# Side-chain substitutions in a minibinder against ribose 5-phosphate isomerase B

A site that mixes charged and polar side chains with exposed aromatic rings poses a chemical problem: a binder must cover the nonpolar patches while replacing the water around the polar groups. The target here is bacterial ribose 5-phosphate isomerase B/allose 6-phosphate isomerase, and the binder is a 64-residue miniprotein with two helices at the interface. All structures and effects on binding are computed, and none has been tested experimentally.

Target sequence: MKKIAFGCDHVGFILKEEILTHLAQRGIEVLDKGTWSGERTDYPRYASAVAQAVVAGEADGGILICGTGVGISITANKFAGIRAVVCSEPYSAQLSRQHNDTNVLAFGSRVVGLELAKMIVDAWLDAKFEGGRHLARVEAIKAIEMRDD

Starting binder: QYPRFPAADRQAIALALYAILAEGFRRKSGPGALTRRERREALEFIAVLDAQDREDYRRRHHHQ

Predicted complex (target, then binder):
Amino acid sequence: MKKIAFGCDHVGFILKEEILTHLAQRGIEVLDKGTWSGERTDYPRYASAVAQAVVAGEADGGILICGTGVGISITANKFAGIRAVVCSEPYSAQLSRQHNDTNVLAFGSRVVGLELAKMIVDAWLDAKFEGGRHLARVEAIKAIEMRDD
Amino acid sequence: QYPRFPAADRQAIALALYAILAEGFRRKSGPGALTRRERREALEFIAVLDAQDREDYRRRHHHQ
């Protein structure tokens, strides 16, 4: 991945500067979708901004941070074409890319510290989708999203 | 030229626009589908709201 859309609420904001610095050190271009201060805000806007950037092809993937990662990931998953995962350790982050072709990584600033967050980010970024038998399952997820109900 | 919106209004408007964009991606035609023009206009409005948020951030940093 060469371009990442980033989003967080005010709780995730405490990790923002360090995560953006880490991405820049890896040579990744960041589309900063906010939030832009520690003032109270609501995560659905920032999840939506990142999801939109990914589905439109403006970014290759997204990173989302809130208190637990859960709510911001749920919101992103409402956008057809998004496969968001919440990870609190690097193994599931790696496998989510390899097996599920996840395109949005989420985690919680109340759950993981900065050094673990960097490990999670690196494991997710370094992994690649393996295709093969996993492709059919990813296509089934897409079929569910495109169901006209 | 857009007026400066209060922060709560920027939040509500952005969420409404993203909901419209999400429905447009889900529906390729029929009710809720978006034209390319409508999608562009929604994204342009969102960009204005984002710029106003970033200006608030800059003002707080200049306060120091």

Substitutions always refer to the binder, and each candidate is built on the best design so far.

## 1. R54->K

Binder R54, in helix 2, rests against target W36. Computed against the starting design, R54->K is positive for binding and is carried forward.

Lysine keeps the contact, plausibly because it also offers the ring a hydrocarbon stem and a positive charge. Elsewhere, binder R26 gains a hydrogen bond to the target R147 backbone. The local contact does not explain the gain.

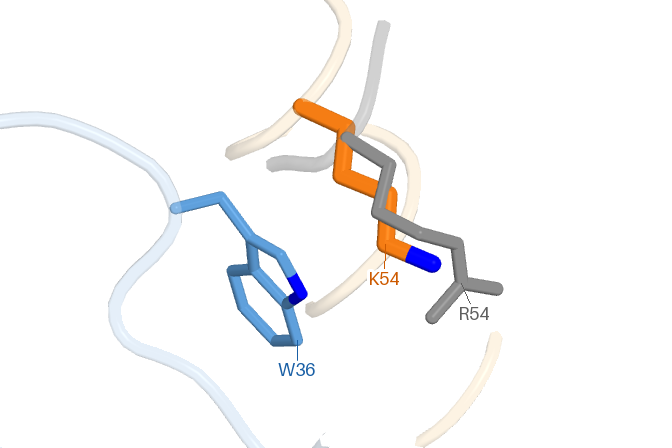
R54->K beside target W36, with the old side chain gray, the new one orange and target residues blue. The close-ups each come from a single predicted structure, whose polar contacts are dashed; some don't hold up in repeat predictions, and the text doesn't count them.

## 2. R10->E, Y18->F, R26->M

In helix 1, R10 grazes target R45, Y18 lies across target S48, A49 and Q52, and R26 bonds to the target R147 backbone. These substitutions greatly weaken predicted binding and are dropped.

No reliable pose emerges. Reversing one charge, removing another and deleting a hydroxyl could each contribute.

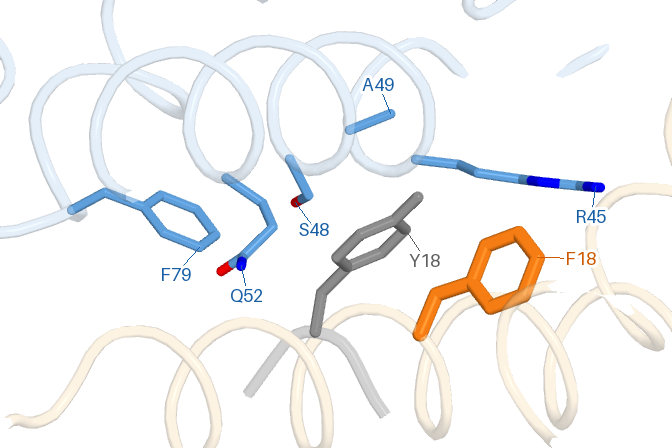
Y18->F, overlaid on the earlier pose, near target R45, S48, A49, Q52 and F79.

## 3. R26->K

Here only R26, with its hydrogen bond to the target R147 backbone, changes. The R26->K variant is predicted to bind about equally well and is not kept.

Lysine only brushes target E145, M146 and R147. The hydrogen bond therefore seems dispensable, at least while a long, positive side chain remains.

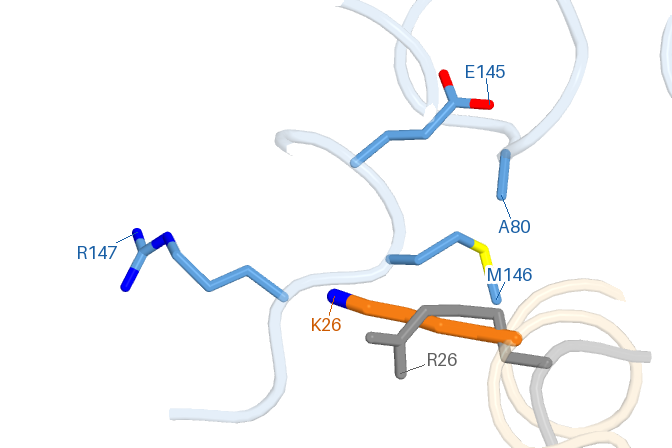
R26->K near target A80, E145, M146 and R147.

## 4. Q11->R, A22->I

In helix 1, Q11 hydrogen-bonds to target T41 and leans on target R45, while A22 sits against target F79. The modeled result is a large setback, and neither substitution is retained.

The complex cannot be placed with confidence. Arginine may be repelled by target R45, or isoleucine may crowd target F79.

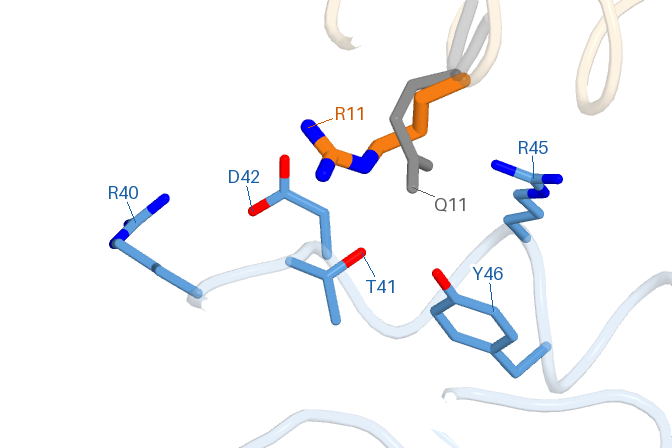
Q11->R, overlaid on the earlier pose, near target T41, D42, R45 and Y46.

## 5. L43->V, D53->G

In helix 2, L43 lightly touches target Q52, while D53 contacts target W36 and forms a salt bridge with target R45. Put simply, the pair is predicted to make the binder stick far less tightly, and it is discarded.

The pose is uncertain. Glycine removes a salt-bridging group and tends to loosen helices, a plausible cause, although valine is also a poorer helix former than leucine.

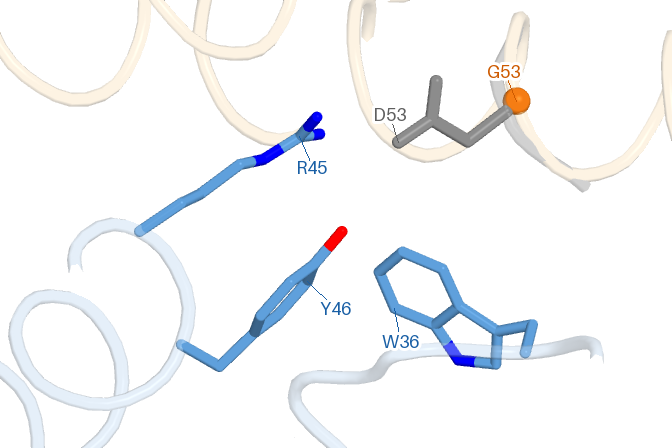
D53->G, overlaid on the earlier pose, near target W36, R45 and Y46.

## 6. Q11->N

This substitution shortens Q11, which bonds to target T41 and lies against target R45. With Q11->N, the modeled association seems to deteriorate, so glutamine stays.

Asparagine hydrogen-bonds to target T41 and D42 but no longer rests on R45, and binder L21 loses its packing with target Q52. Glutamine's extra methylene probably lets it bond and pack at once.

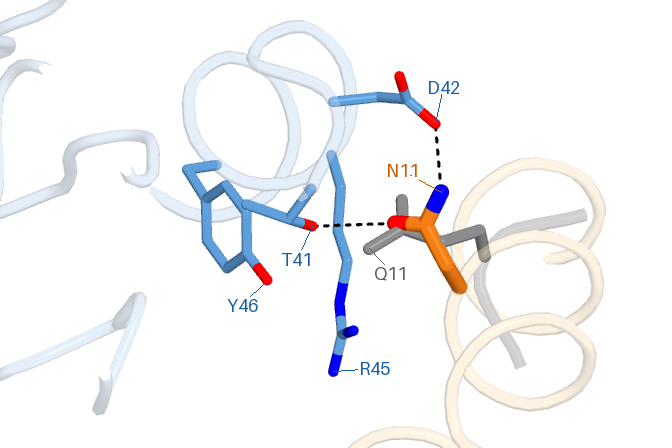
Q11->N near target T41, D42, R45 and Y46.

## 7. F25->R

Binder F25, late in helix 1, contacts target V55. Computed against the best design so far, F25->R is flat for binding and is not adopted.

Arginine still meets target V55 and adds a hydrogen bond to its backbone. A long side chain with a polar tip can apparently stand in for the ring.

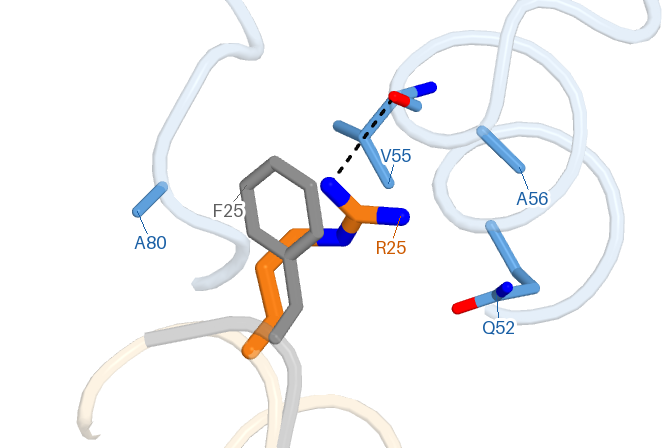
F25->R near target Q52, V55, A56 and A80.

## 8. R10->L, R26->G, L49->Q

R10 and L49, one on each helix, both graze target R45, and R26 bonds to the target R147 backbone. This combination sharply weakens predicted binding and is set aside.

No dependable pose is found. Losing two arginines and placing glycine in helix 1 may disturb the binder itself, but the effects cannot be separated.

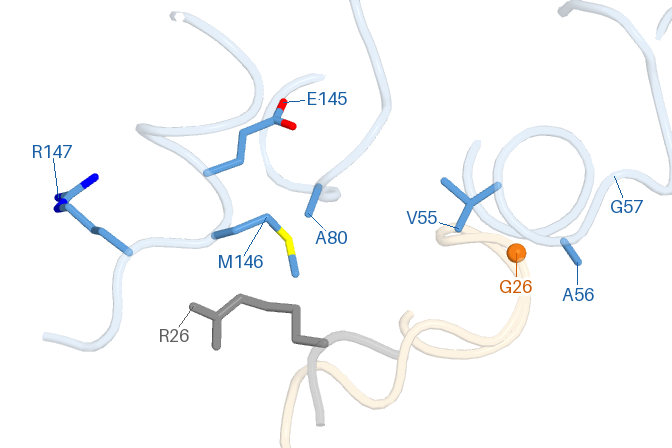
R26->G, overlaid on the earlier pose, near target V55, A80, E145 and R147.

## 9. L15->I, F25->Y, E38->Q

L15 in helix 1 rests on target P44 and R45, F25 touches target V55, and E38 in helix 2 has no stable target contact. The variant is predicted to bind better and becomes the best design so far.

I15 keeps both contacts and Q38 makes none. Y25 retains target V55 while contacting and hydrogen-bonding to target Q52. Binder Y18 reaches target F79, binder L21 loses its packing with target Q52, and binder R26 now bonds to the target K78 backbone and, through its own backbone, to that of R147. The tyrosine hydroxyl is a plausible contributor, but no substitution is isolated.

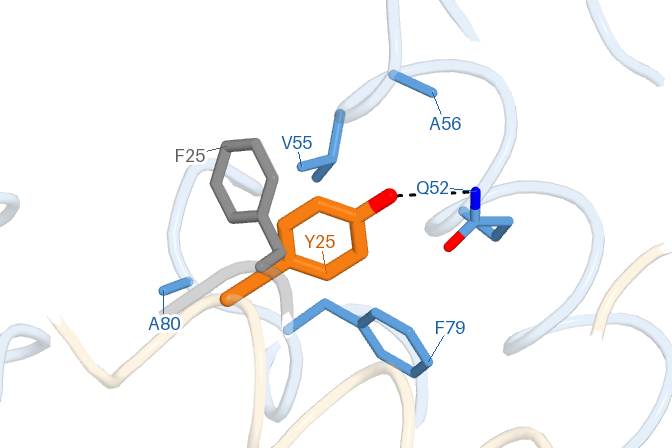
F25->Y near target Q52, V55, A56, F79 and A80.

## 10. Y25->W, L49->N, D50->K

Y25 engages target Q52 and V55, and L49 brushes target R45. D50, in helix 2, contacts target W36 and pairs with the charge of R45. The prediction for this set is a major setback, and it is dropped.

The model gives no trustworthy pose. D50->K is a natural suspect because it replaces a salt bridge with like charges, though the other two may contribute.

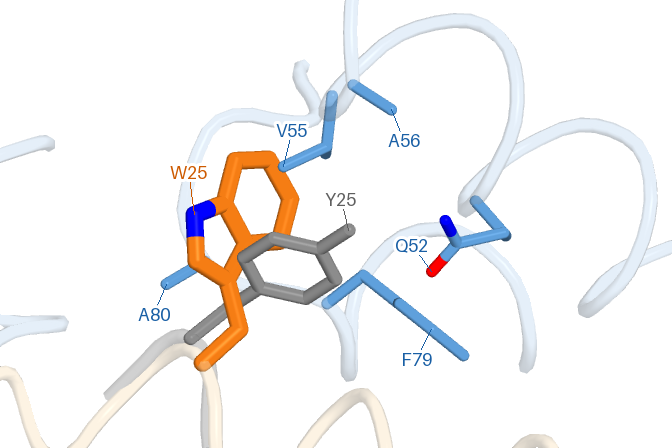
Y25->W, overlaid on the earlier pose, near target Q52, V55, A56, F79 and A80.

## 11. D9->T, T35->S

Neither D9 in helix 1 nor T35 in the connecting loop touches the target consistently. Even so, the pair is expected to make the binder stick much less tightly, and it is not kept.

Neither new residue makes a lasting contact. Binder Y25 trades target Q52 for a bond to the V55 backbone, binder Y18 loses target F79, and binder L21 regains target Q52. An indirect shift of helix 1 is possible, but the contacts hardly explain so large a loss.

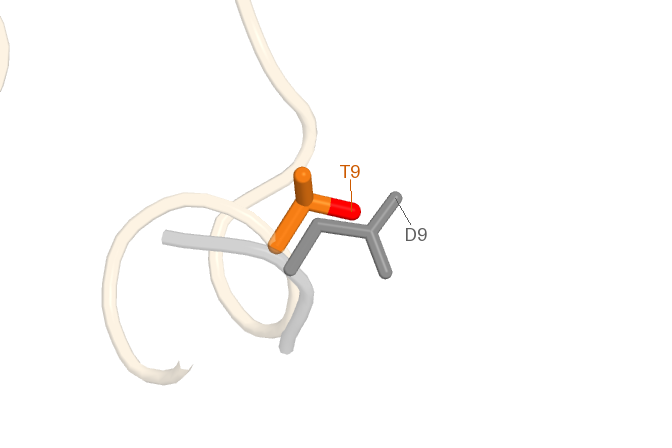
D9->T, with no target residue close enough to draw.

## 12. R27->D

Binder R27, in the loop after helix 1, forms a salt bridge with target D149 while lying near the like charge of target R147. With R27->D, the modeled association deteriorates severely, and arginine stays.

No convincing pose remains. Aspartate might suit target R147, but it gives up the salt bridge and would face target D148 and D149, which probably matters more.

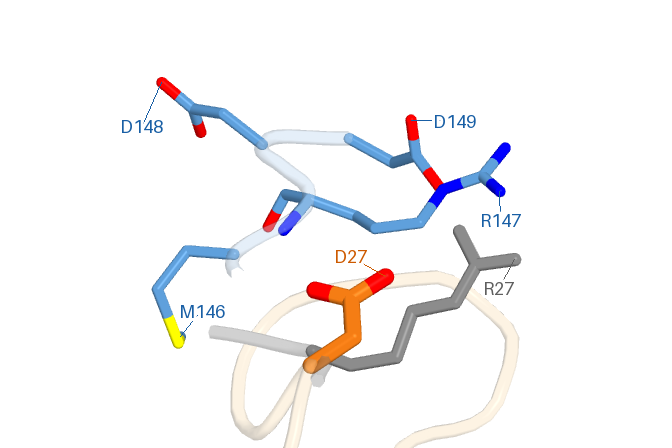
R27->D, overlaid on the earlier pose, near target M146, R147, D148 and D149.

## 13. Y25->W, K28->R, S29->E

Y25 engages target Q52 and V55. In the loop, K28 rests on target M146 and S29 skims target D149. Computed against the best design so far, this set is flat for binding and is not carried forward.

W25 preserves tyrosine's contacts and adds target A56 and F79, while R28 and E29 have no stable partners. Gains and losses may cancel. Tryptophan can apparently fit, which points toward L49->N or D50->K in candidate 10.

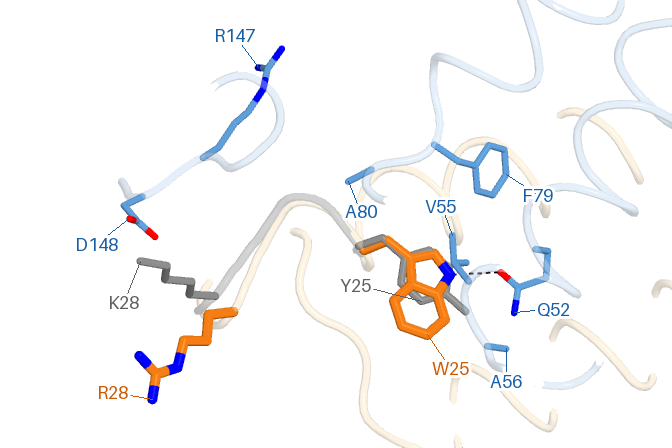
Y25->W and K28->R near target Q52, V55, F79, R147 and D148.

## 14. R10->M, R26->K, S29->G

R10 grazes target R45, R26 bonds to the target K78 and R147 backbones, and S29 skims target D149. These substitutions strongly weaken computed binding and are discarded.

The pose is unresolved. R26->K alone is neutral in candidate 3, which casts suspicion on the other two, although R26 has since changed its contacts.

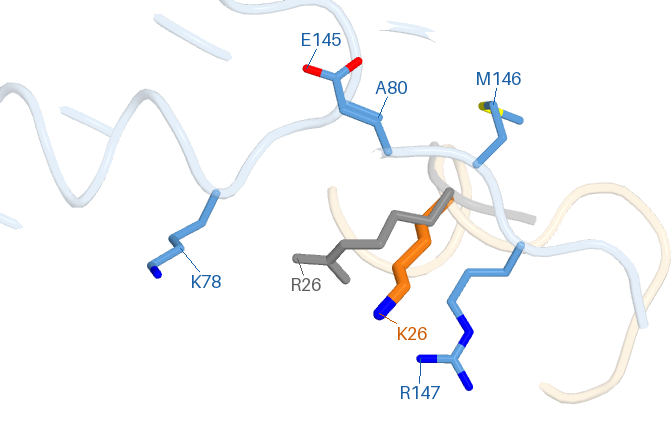
R26->K, overlaid on the earlier pose, near target K78, A80, E145 and R147.

## 15. L21->I, L49->M

L21 in helix 1 lightly touches target Q52, as L49 does target R45. The variant is predicted to bind about equally well, so both leucines stay.

I21 brushes target Q52 and F79, and M49 still skims target R45. Binder Q11 swaps a hydrogen bond with target Y46 for bonds to R45 and the D42 backbone, while binder I15 and Y18 lose target P44 and Q52, respectively. These marginal positions seem to tolerate similar hydrophobic residues.

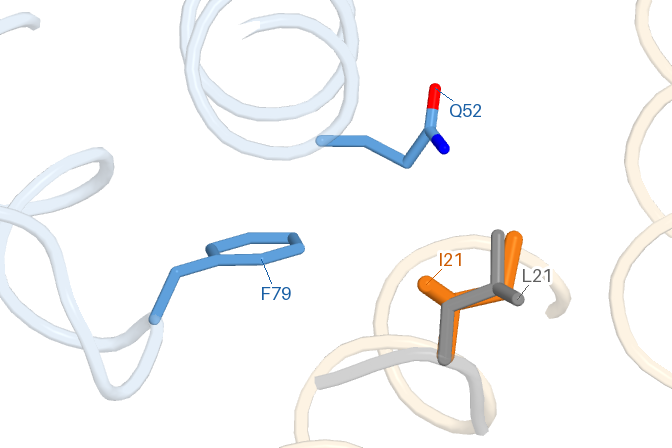
L21->I near target Q52 and F79.

## 16. R10->L, A14->S, R26->N

In helix 1, R10 grazes target R45, A14 sits against it, and R26 bonds to the target K78 and R147 backbones. In the model the combination is a large setback, and it is dropped.

L10 and S14 keep similar contacts, while N26 bonds to the target A80 backbone instead. Binder A19 gains target F79, and binder L21 and A22 gain target Q52. However, binder Y18 loses target F79, and binder Q11 and Y25 lose hydrogen bonds to target Y46 and Q52. Helix 1 may have settled into a less favorable position.

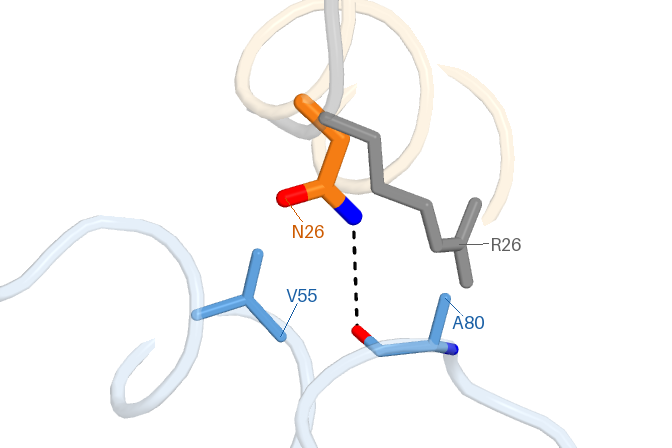
R26->N, with the old binder overlaid on the new pose, near target V55 and A80.

## 17. R10->M, Y57->K

R10 brushes target R45, and Y57 in helix 2 covers target W36 and S37. The pair is predicted to make the binder stick far less tightly and is not retained.

No pose is well defined. Lysine may cover target W36 less well than a ring does. Every candidate replacing R10 also fares badly, but that residue never changes alone.

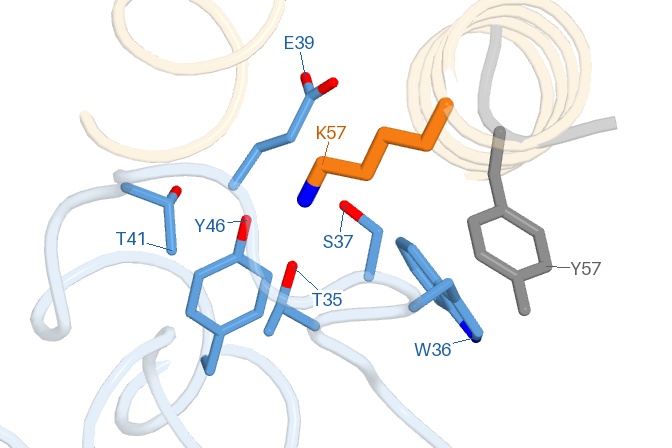
Y57->K, overlaid on the earlier pose, near target W36, S37, E39 and Y46.

## 18. P6->S, I46->L

P6 in the N-terminal loop and I46 in helix 2 have no persistent target contacts. With these substitutions, the modeled association seems to improve, and both are kept.

Neither new residue engages the target, so direct contacts do not explain the gain. Leucine's greater helix propensity or a more flexible N-terminus could play a part.

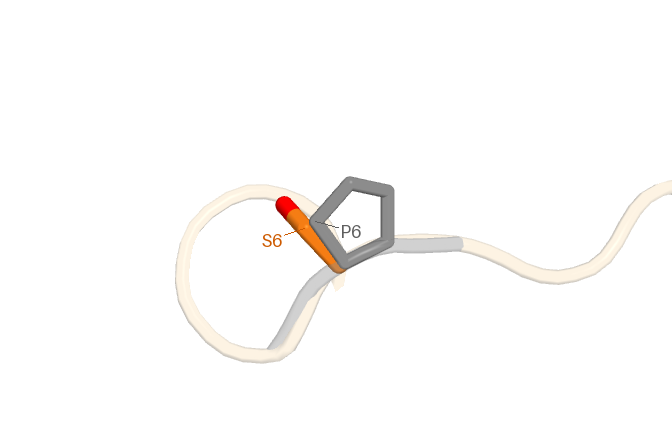
P6->S, with no target residue close enough to draw.

## The best design and what the target favors

Candidate 18 is the best overall, carrying P6->S, L15->I, F25->Y, E38->Q, I46->L and R54->K. It has a confidently modeled interface and is predicted to bind far better than the starting design.

Final binder: QYPRFSAADRQAIAIALYAILAEGYRRKSGPGALTRRQRREALEFLAVLDAQDKEDYRRRHHHQ

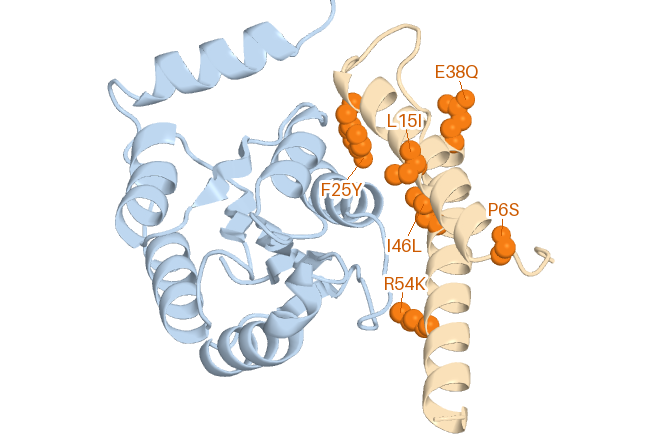
The final complex, with the target pale blue, the binder pale orange and side chains that differ from the start as orange spheres.

The predictions favor surrounding target R45 and W36 with complementary groups. Binder D50 and D53 supply acids for R45, while A14 and I15 offer it nonpolar contact. Binder K54 and Y57 cover W36, and binder R60 pairs with target E39. At binder position 11, glutamine is preferred to the shorter asparagine, bonding to target T41 and Y46 while resting on R45.

Around target Q52, V55 and F79, the favored design uses binder Y18, a small A22 and a large residue at 25, where tyrosine combines packing with a hydrogen bond and arginine and tryptophan appear tolerated. Binder position 26 does best with a long, basic side chain, and R27 supplies a positive charge for target D149.

The predictions argue most directly against aspartate at binder position 27 and asparagine at 11. Evidence from combined substitutions also cautions against removing the acids at 50 and 53, replacing R10 or Y57, adding bulk at 22, or placing glycine in a helix. Positions without target contacts also need care, since substitutions there shift predicted binding in both directions.